Mutating a minibinder against a Bacillus CdiA-CT protein

The target is a CdiA-CT RNase A domain-containing protein from Bacillus.

Target sequence: MKRHVGKTDEELSQRLKKDLKITGSSTFKDRATAEKVASEVLKDPKNIKKVEKWLSDPKSRPTLALRYKGNGDVLGRSIERGSNTAEDVTNAKIVLKKGKDGEYILTGYPIK

Starting binder sequence: QSFEESFKEVRKARRKIKKSKSLEEALKIARKTLFEIEKKNPSFVKIAYLMLKRAIKKKFGLQ

Co-folded model of the target and the binder:
Amino acid sequence: MKRHVGKTDEELSQRLKKDLKITGSSTFKDRATAEKVASEVLKDPKNIKKVEKWLSDPKSRPTLALRYKGNGDVLGRSIERGSNTAEDVTNAKIVLKKGKDGEYILTGYPIK
Amino acid sequence: QSFEESFKEVRKARRKIKKSKSLEEALKIARKTLFEIEKKNPSFVKIAYLMLKRAIKKKFGLQ
């Protein structure tokens, strides 16, 4: 998640310029916020059930996206491709991936 | 303990399970790992259990 923590609006904009395949660039405001989101997502019983189903199915996709619906508090900032301005965002996504040596957090970032 | 660090701990245990020579050895590794996760990051215990269970089932051909 380092790529999505504590980035300035300029850094978000530069990432959009360097990576033409992404539709947006976002950052959690700090590491404490990112860790809190990961904790809430991964302790949620509904998400634990999704993880259990994902891991027990040998044919499941290599990644699992888990959404965090916030309470309106700002988690970070985002710039969408085609926009000149960053905006505050209050929700998030945590993506897990099946790895050679076990599962891990592939990425996490805030969203609208 | 961060969730990324907790995932790393479980992945380290999975590598040890892959090298284990018996189900008993693998279960000891899993139990020790879960005990440490419970102390350091109790919110992660359920997912750690699922990861370790899957690793043991894969190593020993279990359902």
């Amino acid at each position: 998640m380092k790529r999505h923590v504590g980035k300035t609006d300029e850094e978000l904009s530069q990432r959009l310029k360097k990576d033409l395949k992404i539709t947006g660039s976002s950052t959690f405001k700090d590491r404490a916020t990112a860790e809190k989101v990961a904790s809430e997502v991964l302790k949620d019983p509904k998400n634990i059930k999704k993880v259990e189903k994902w891991l027990s199915d040998p044919k499941s996709r290599p990644t699992l996206a888990l959404r965090y619906k916030g309470n309106g508090d700002v988690l970070g900032r985002s710039i969408e491709r085609g926009s000149n301005t960053a905006e505050d965002v209050t929700n998030a996504k945590i993506v897990l991936k099946k790895g050679k040596d076990g599962e891990y957090i592939l990425t996490g970032y805030p969203i609208k | 303990q961060s969730f990324e660090e907790s995932f790393k701990e479980v992945r380290k245990a999975r590598r040890k399970i892959k090298k284990s020579k018996s189900l008993e050895e693998a279960l000891k590794i899993a139990r020790k790992t879960l005990f440490e996760i419970e102390k350091k990051n109790p919110s992660f215990v359920k997912i750690a259990y699922l990861m370790l269970k899957r690793a043991i089932k894969k190593k020993f051909g279990l359902q």

All structures and outcomes described here are computed predictions, not experimental measurements.

When F7A is put into the binder, predicted affinity for the target rises. In helix 1, the binder's F7 lies against target residues L42, L96, E103, Y104 and I105, whereas alanine makes no lasting contact. Losing a largely hydrophobic contact does not explain a gain, but the binder also shifts: its R11 leaves the target, and its R14 forms a hydrogen bond to the backbone of target D101. The new placement may be responsible. This variant becomes the current lead.

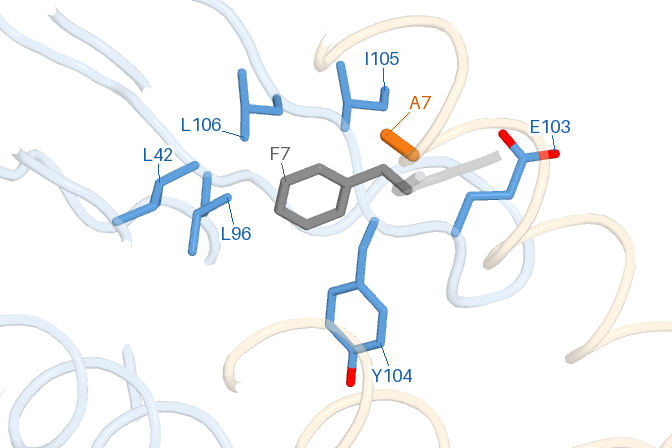
F7A, with the old side chain in gray, the new in orange, and target residues including L42, L96 and Y104 in blue. In every panel, a dashed line is a polar contact in that particular model; the text counts only contacts that most of the models share.

Variant S43D behaves in the model as an improved binder. In helix 3, aspartate keeps the serine's hydrogen bond and packing with target S39 and adds contact with target K43. A negative charge beside that lysine plausibly helps. The mutation is carried forward.

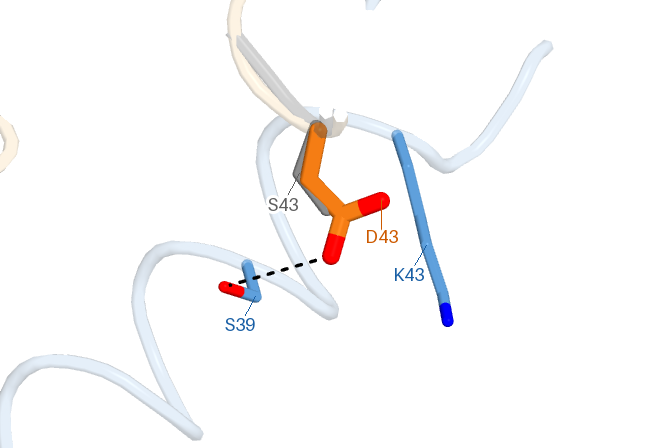
S43D beside target S39 and K43.

Comparing D43Y with the current lead gives the lead a large predicted advantage in binding. The variant cannot be placed reliably on the target, so its contacts are unknown. A bulky, uncharged ring probably cannot stand in for aspartate against target S39 and K43.

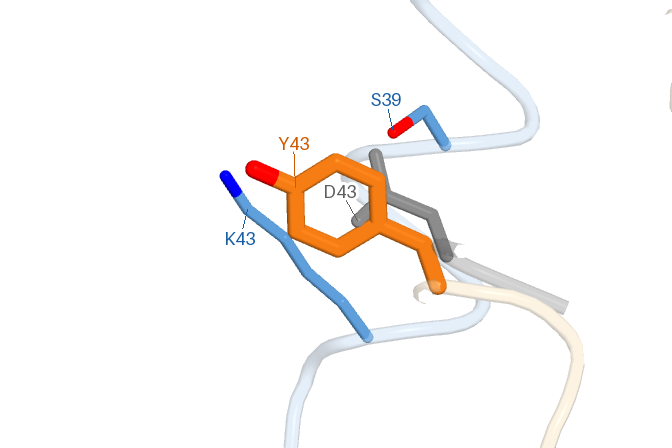
D43Y with target S39 and K43.

Modelled binding under I47M is severely impaired. In helix 3, both side chains touch target L42, I48 and V51. Elsewhere, the binder's R14 loses its hydrogen bond to target D101, while its E4 and R15 gain salt bridges. These contacts do not account for so large a loss, although flexible methionine may fit the hydrophobic patch less well than isoleucine, which branches at the beta carbon, next to the backbone.

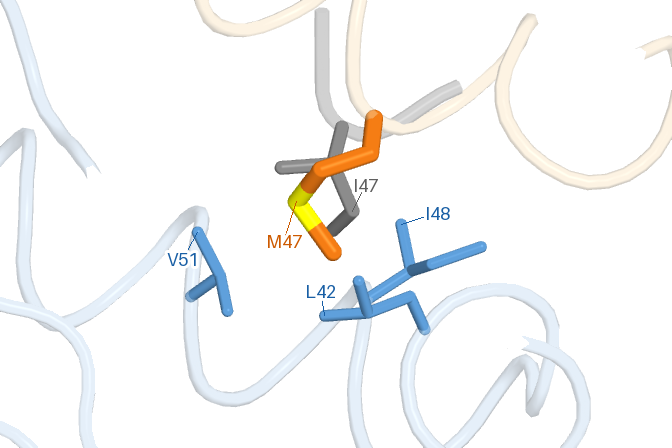
I47M against target L42, I48 and V51.

The I47L variant's predicted affinity decreases. Leucine retains target L42 but exchanges I48 and V51 for L96. Because leucine and isoleucine are isomers of similar hydrophobicity, the result suggests that the position of the branch matters. The current lead keeps I47.

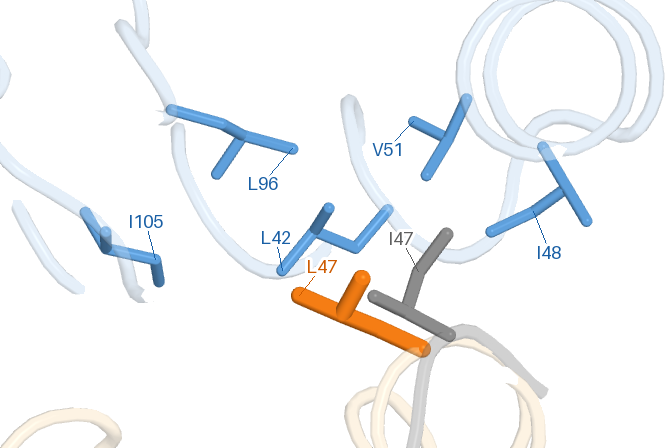
I47L among target L42, I48, V51, L96 and I105.

When L50W is introduced, predicted affinity falls sharply. The binder's L50, a turn further along helix 3, rests against target E52. With tryptophan, no dependable arrangement of the complex emerges, perhaps because the indole ring needs more room than the target helix allows.

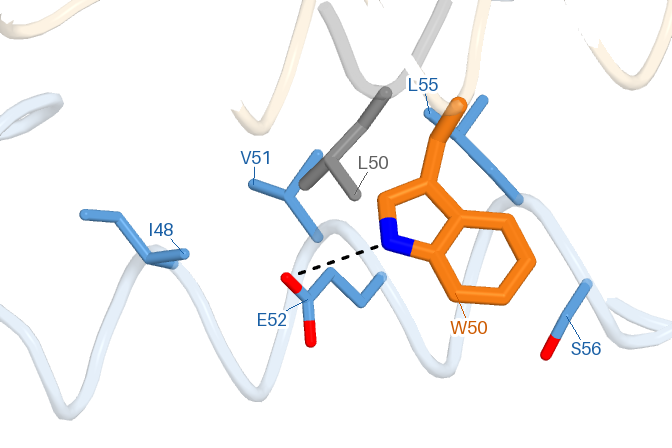
L50W near target residues including V51, E52 and L55.

Variant I47W is modelled as a badly compromised binder. Isoleucine's contacts with target L42, I48 and V51 give way to an uncertain placement. Tryptophan is hydrophobic too, so this patch again appears to select for size and shape.

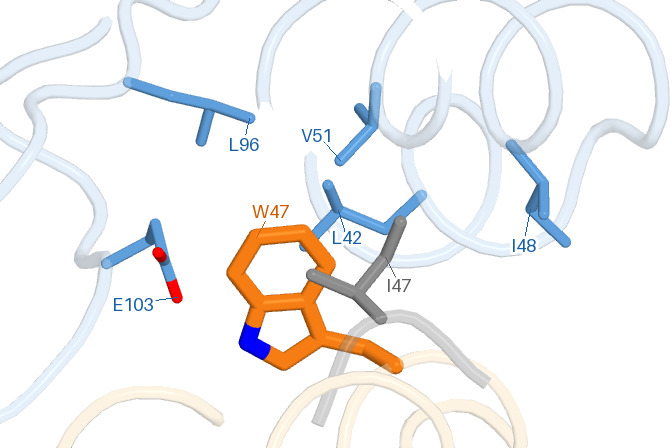
I47W with target residues including L42, I48 and V51.

Between the double mutation K46M and I47Q and the current lead, predicted binding strongly favors the lead. Binder residue 46 moves from target I48 to K43, and residue 47 retains only L42. The whole binder shifts, and its E4 loses a hydrogen bond to the backbone of target M1. A polar amide on a hydrophobic patch is a likely liability, but the effects of the two mutations cannot be separated.

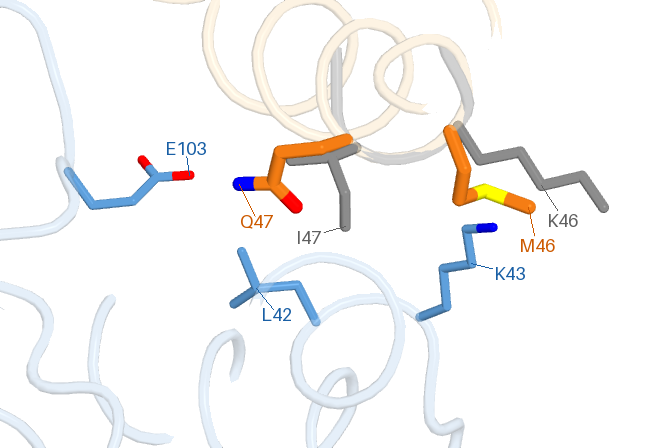
K46M and I47Q near target L42, K43 and E103, with the old binder superimposed on the new pose.

Binding under D43E is predicted to be greatly impaired. Aspartate hydrogen bonds to target S39 and lies against K43, whereas the glutamate variant has no trustworthy position on the target. The charge is the same, so the extra methylene group is the likely problem: the carboxylate may need to sit close to the binder's backbone. The current lead keeps D43.

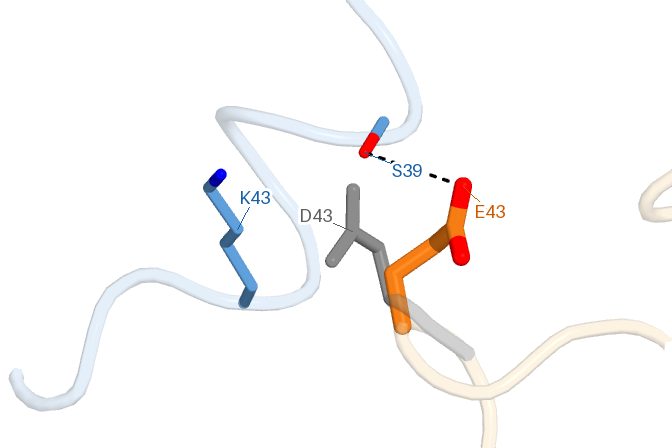
D43E beside target S39 and K43.

The R15T variant's computed affinity is essentially maintained. In helix 1, R15 forms a salt bridge with target E103, while threonine makes no persistent contact. The bridge seems dispensable, possibly because the binder's R14 also pairs with that glutamate. The mutation is not carried forward.

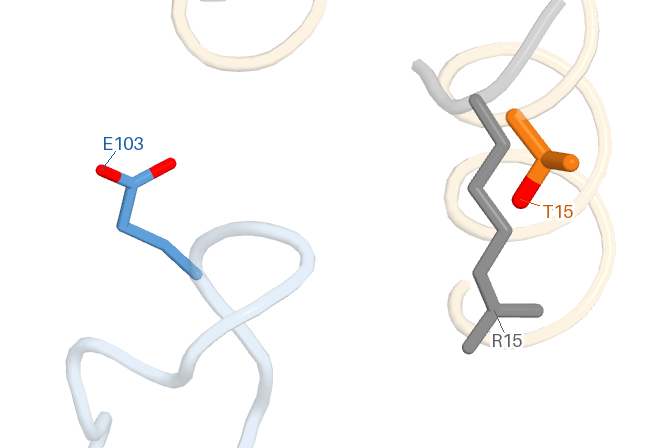
R15T with target E103.

When R14H and I47V enter the binder together, predicted affinity rises. Histidine gives up arginine's salt bridge to target E103 and hydrogen bond to the D101 backbone, and settles against the target loop at D101 and G102. The binder's R11 and R15 also gain contact with this loop. Valine touches only target L42, but preserves the beta branch that the other replacements at position 47 lack. Closer loop packing and a compact residue 47 may both contribute, though neither mutation can be credited alone. This variant becomes the current lead.

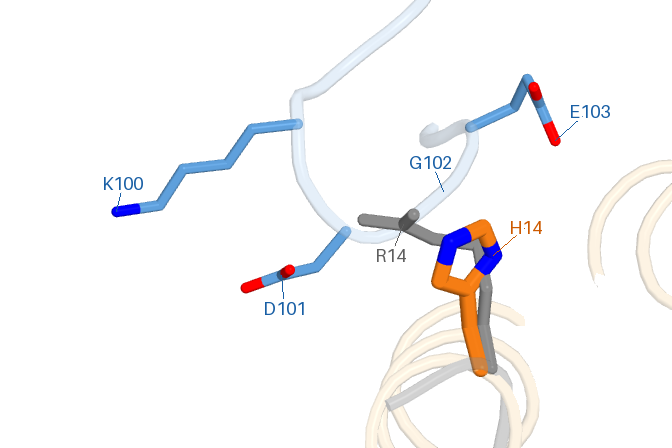
R14H beside target K100, D101, G102 and E103.

Variant S2Y behaves as a weaker binder in the prediction. The binder's S2, in the loop before helix 1, only grazes target R31 and E35, and tyrosine brushes E35 alone. Such marginal contacts leave the loss unexplained, and serine stays.

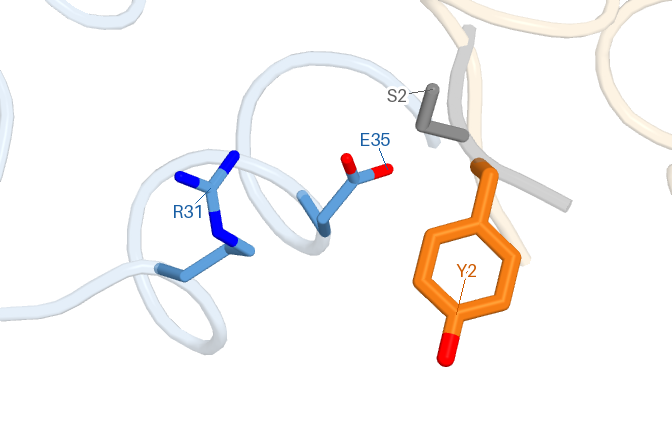
S2Y near target R31 and E35.

Setting the double mutation D43S and V45L against the current lead gives the lead a wide advantage in predicted binding. Serine preserves the hydrogen bond to target S39 and the packing with S39 and K43, while binder residue 45, in helix 3, has no stable target contact in either form. The contacts therefore offer no explanation. The lost charge near target K43 could matter, as could an effect of leucine on the binder's own fold.

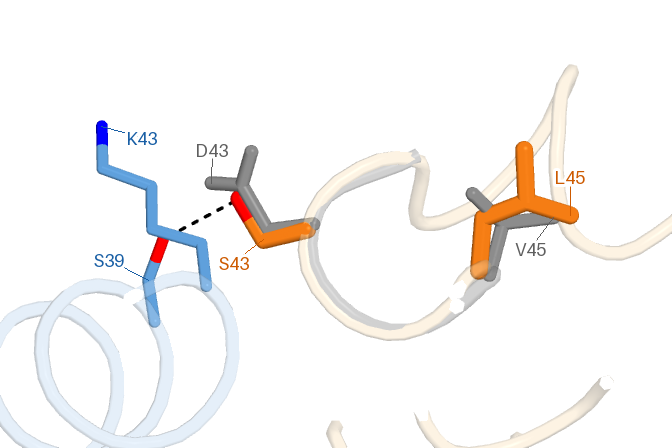
D43S and V45L, with target S39 and K43.

Computed binding under R54H is preserved. In helix 3, histidine keeps arginine's packing against target L55 and its hydrogen bond to that residue's backbone. It loses both a salt bridge to target E103 and an unfavorable approach to positively charged target K98, changes that may roughly cancel. The current lead retains R54.

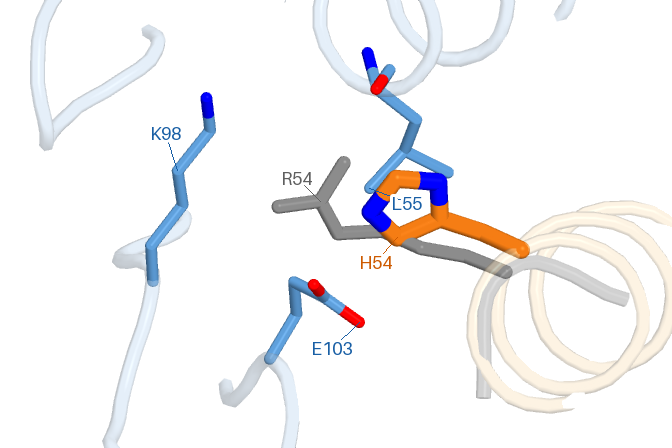
R54H with target L55, K98 and E103.

The R15N variant's predicted affinity is about unchanged. Both side chains lie against target D101. As with threonine, the result suggests that binder position 15 needs neither length nor positive charge. The mutation is not adopted.

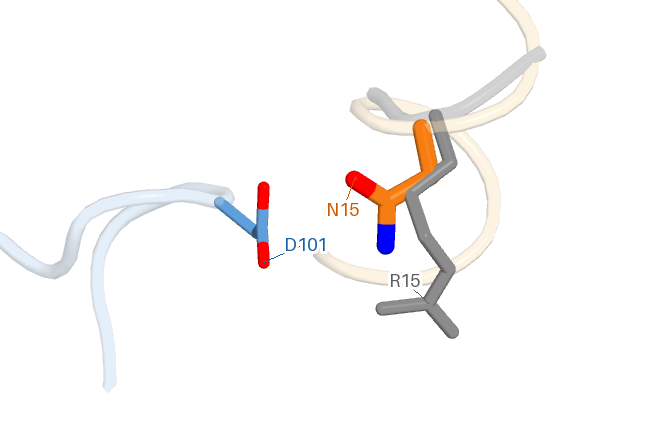
R15N beside target D101.

When A7F is put into the binder, predicted affinity rises. Alanine scarcely reaches target E103, whereas phenylalanine meets L42, L96, E103, Y104 and I105, presumably burying hydrophobic surface. This reverses F7A, which is itself favorable in the starting design. The binder has since acquired H14, D43 and V47, so the ring's value evidently depends on its surroundings. Binder residues 7 and 47 both touch target L42, and the smaller valine may accommodate the ring better, although no variant isolates this. The mutation is kept.

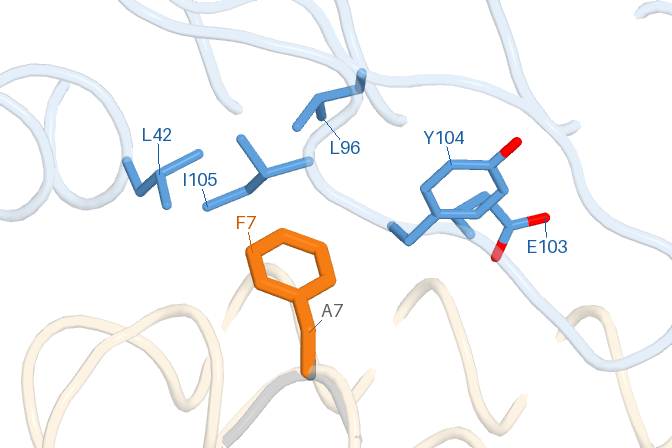
A7F among target L42, L96, E103, Y104 and I105.

This variant is the best overall, and differs from the start by R14H, S43D and I47V. It is predicted to bind far better than the starting design, with a confidently modelled interface.

Final binder sequence: QSFEESFKEVRKAHRKIKKSKSLEEALKIARKTLFEIEKKNPDFVKVAYLMLKRAIKKKFGLQ

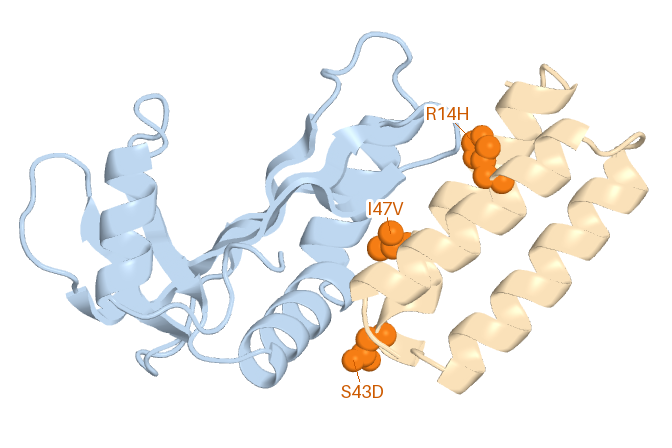
The final complex, with the target in pale blue, the binder in pale orange, and the side chains changed by R14H, S43D and I47V as orange spheres.

The predictions favor a binder that grips this target with helices 1 and 3. On helix 1, the binder's F3 covers target A38, S39 and L42, and its F7 fills the patch around L42, L96 and Y104, a benefit seen with H14, D43 and V47 in place. The binder's R11 and H14 lie along the target loop at D101 and G102, while position 15 tolerates smaller polar residues.

On helix 3, the predictions favor a short acidic side chain at position 43, facing target S39 and K43, and a compact, beta-branched hydrophobic one at 47, facing target L42. Leucine suits position 50, and either arginine or histidine at 54 can hydrogen bond to the backbone of target L55. The predictions argue against glutamate or tyrosine at 43, methionine, leucine or tryptophan at 47, tryptophan at 50 and tyrosine at 2, and against the combinations K46M with I47Q and D43S with V45L.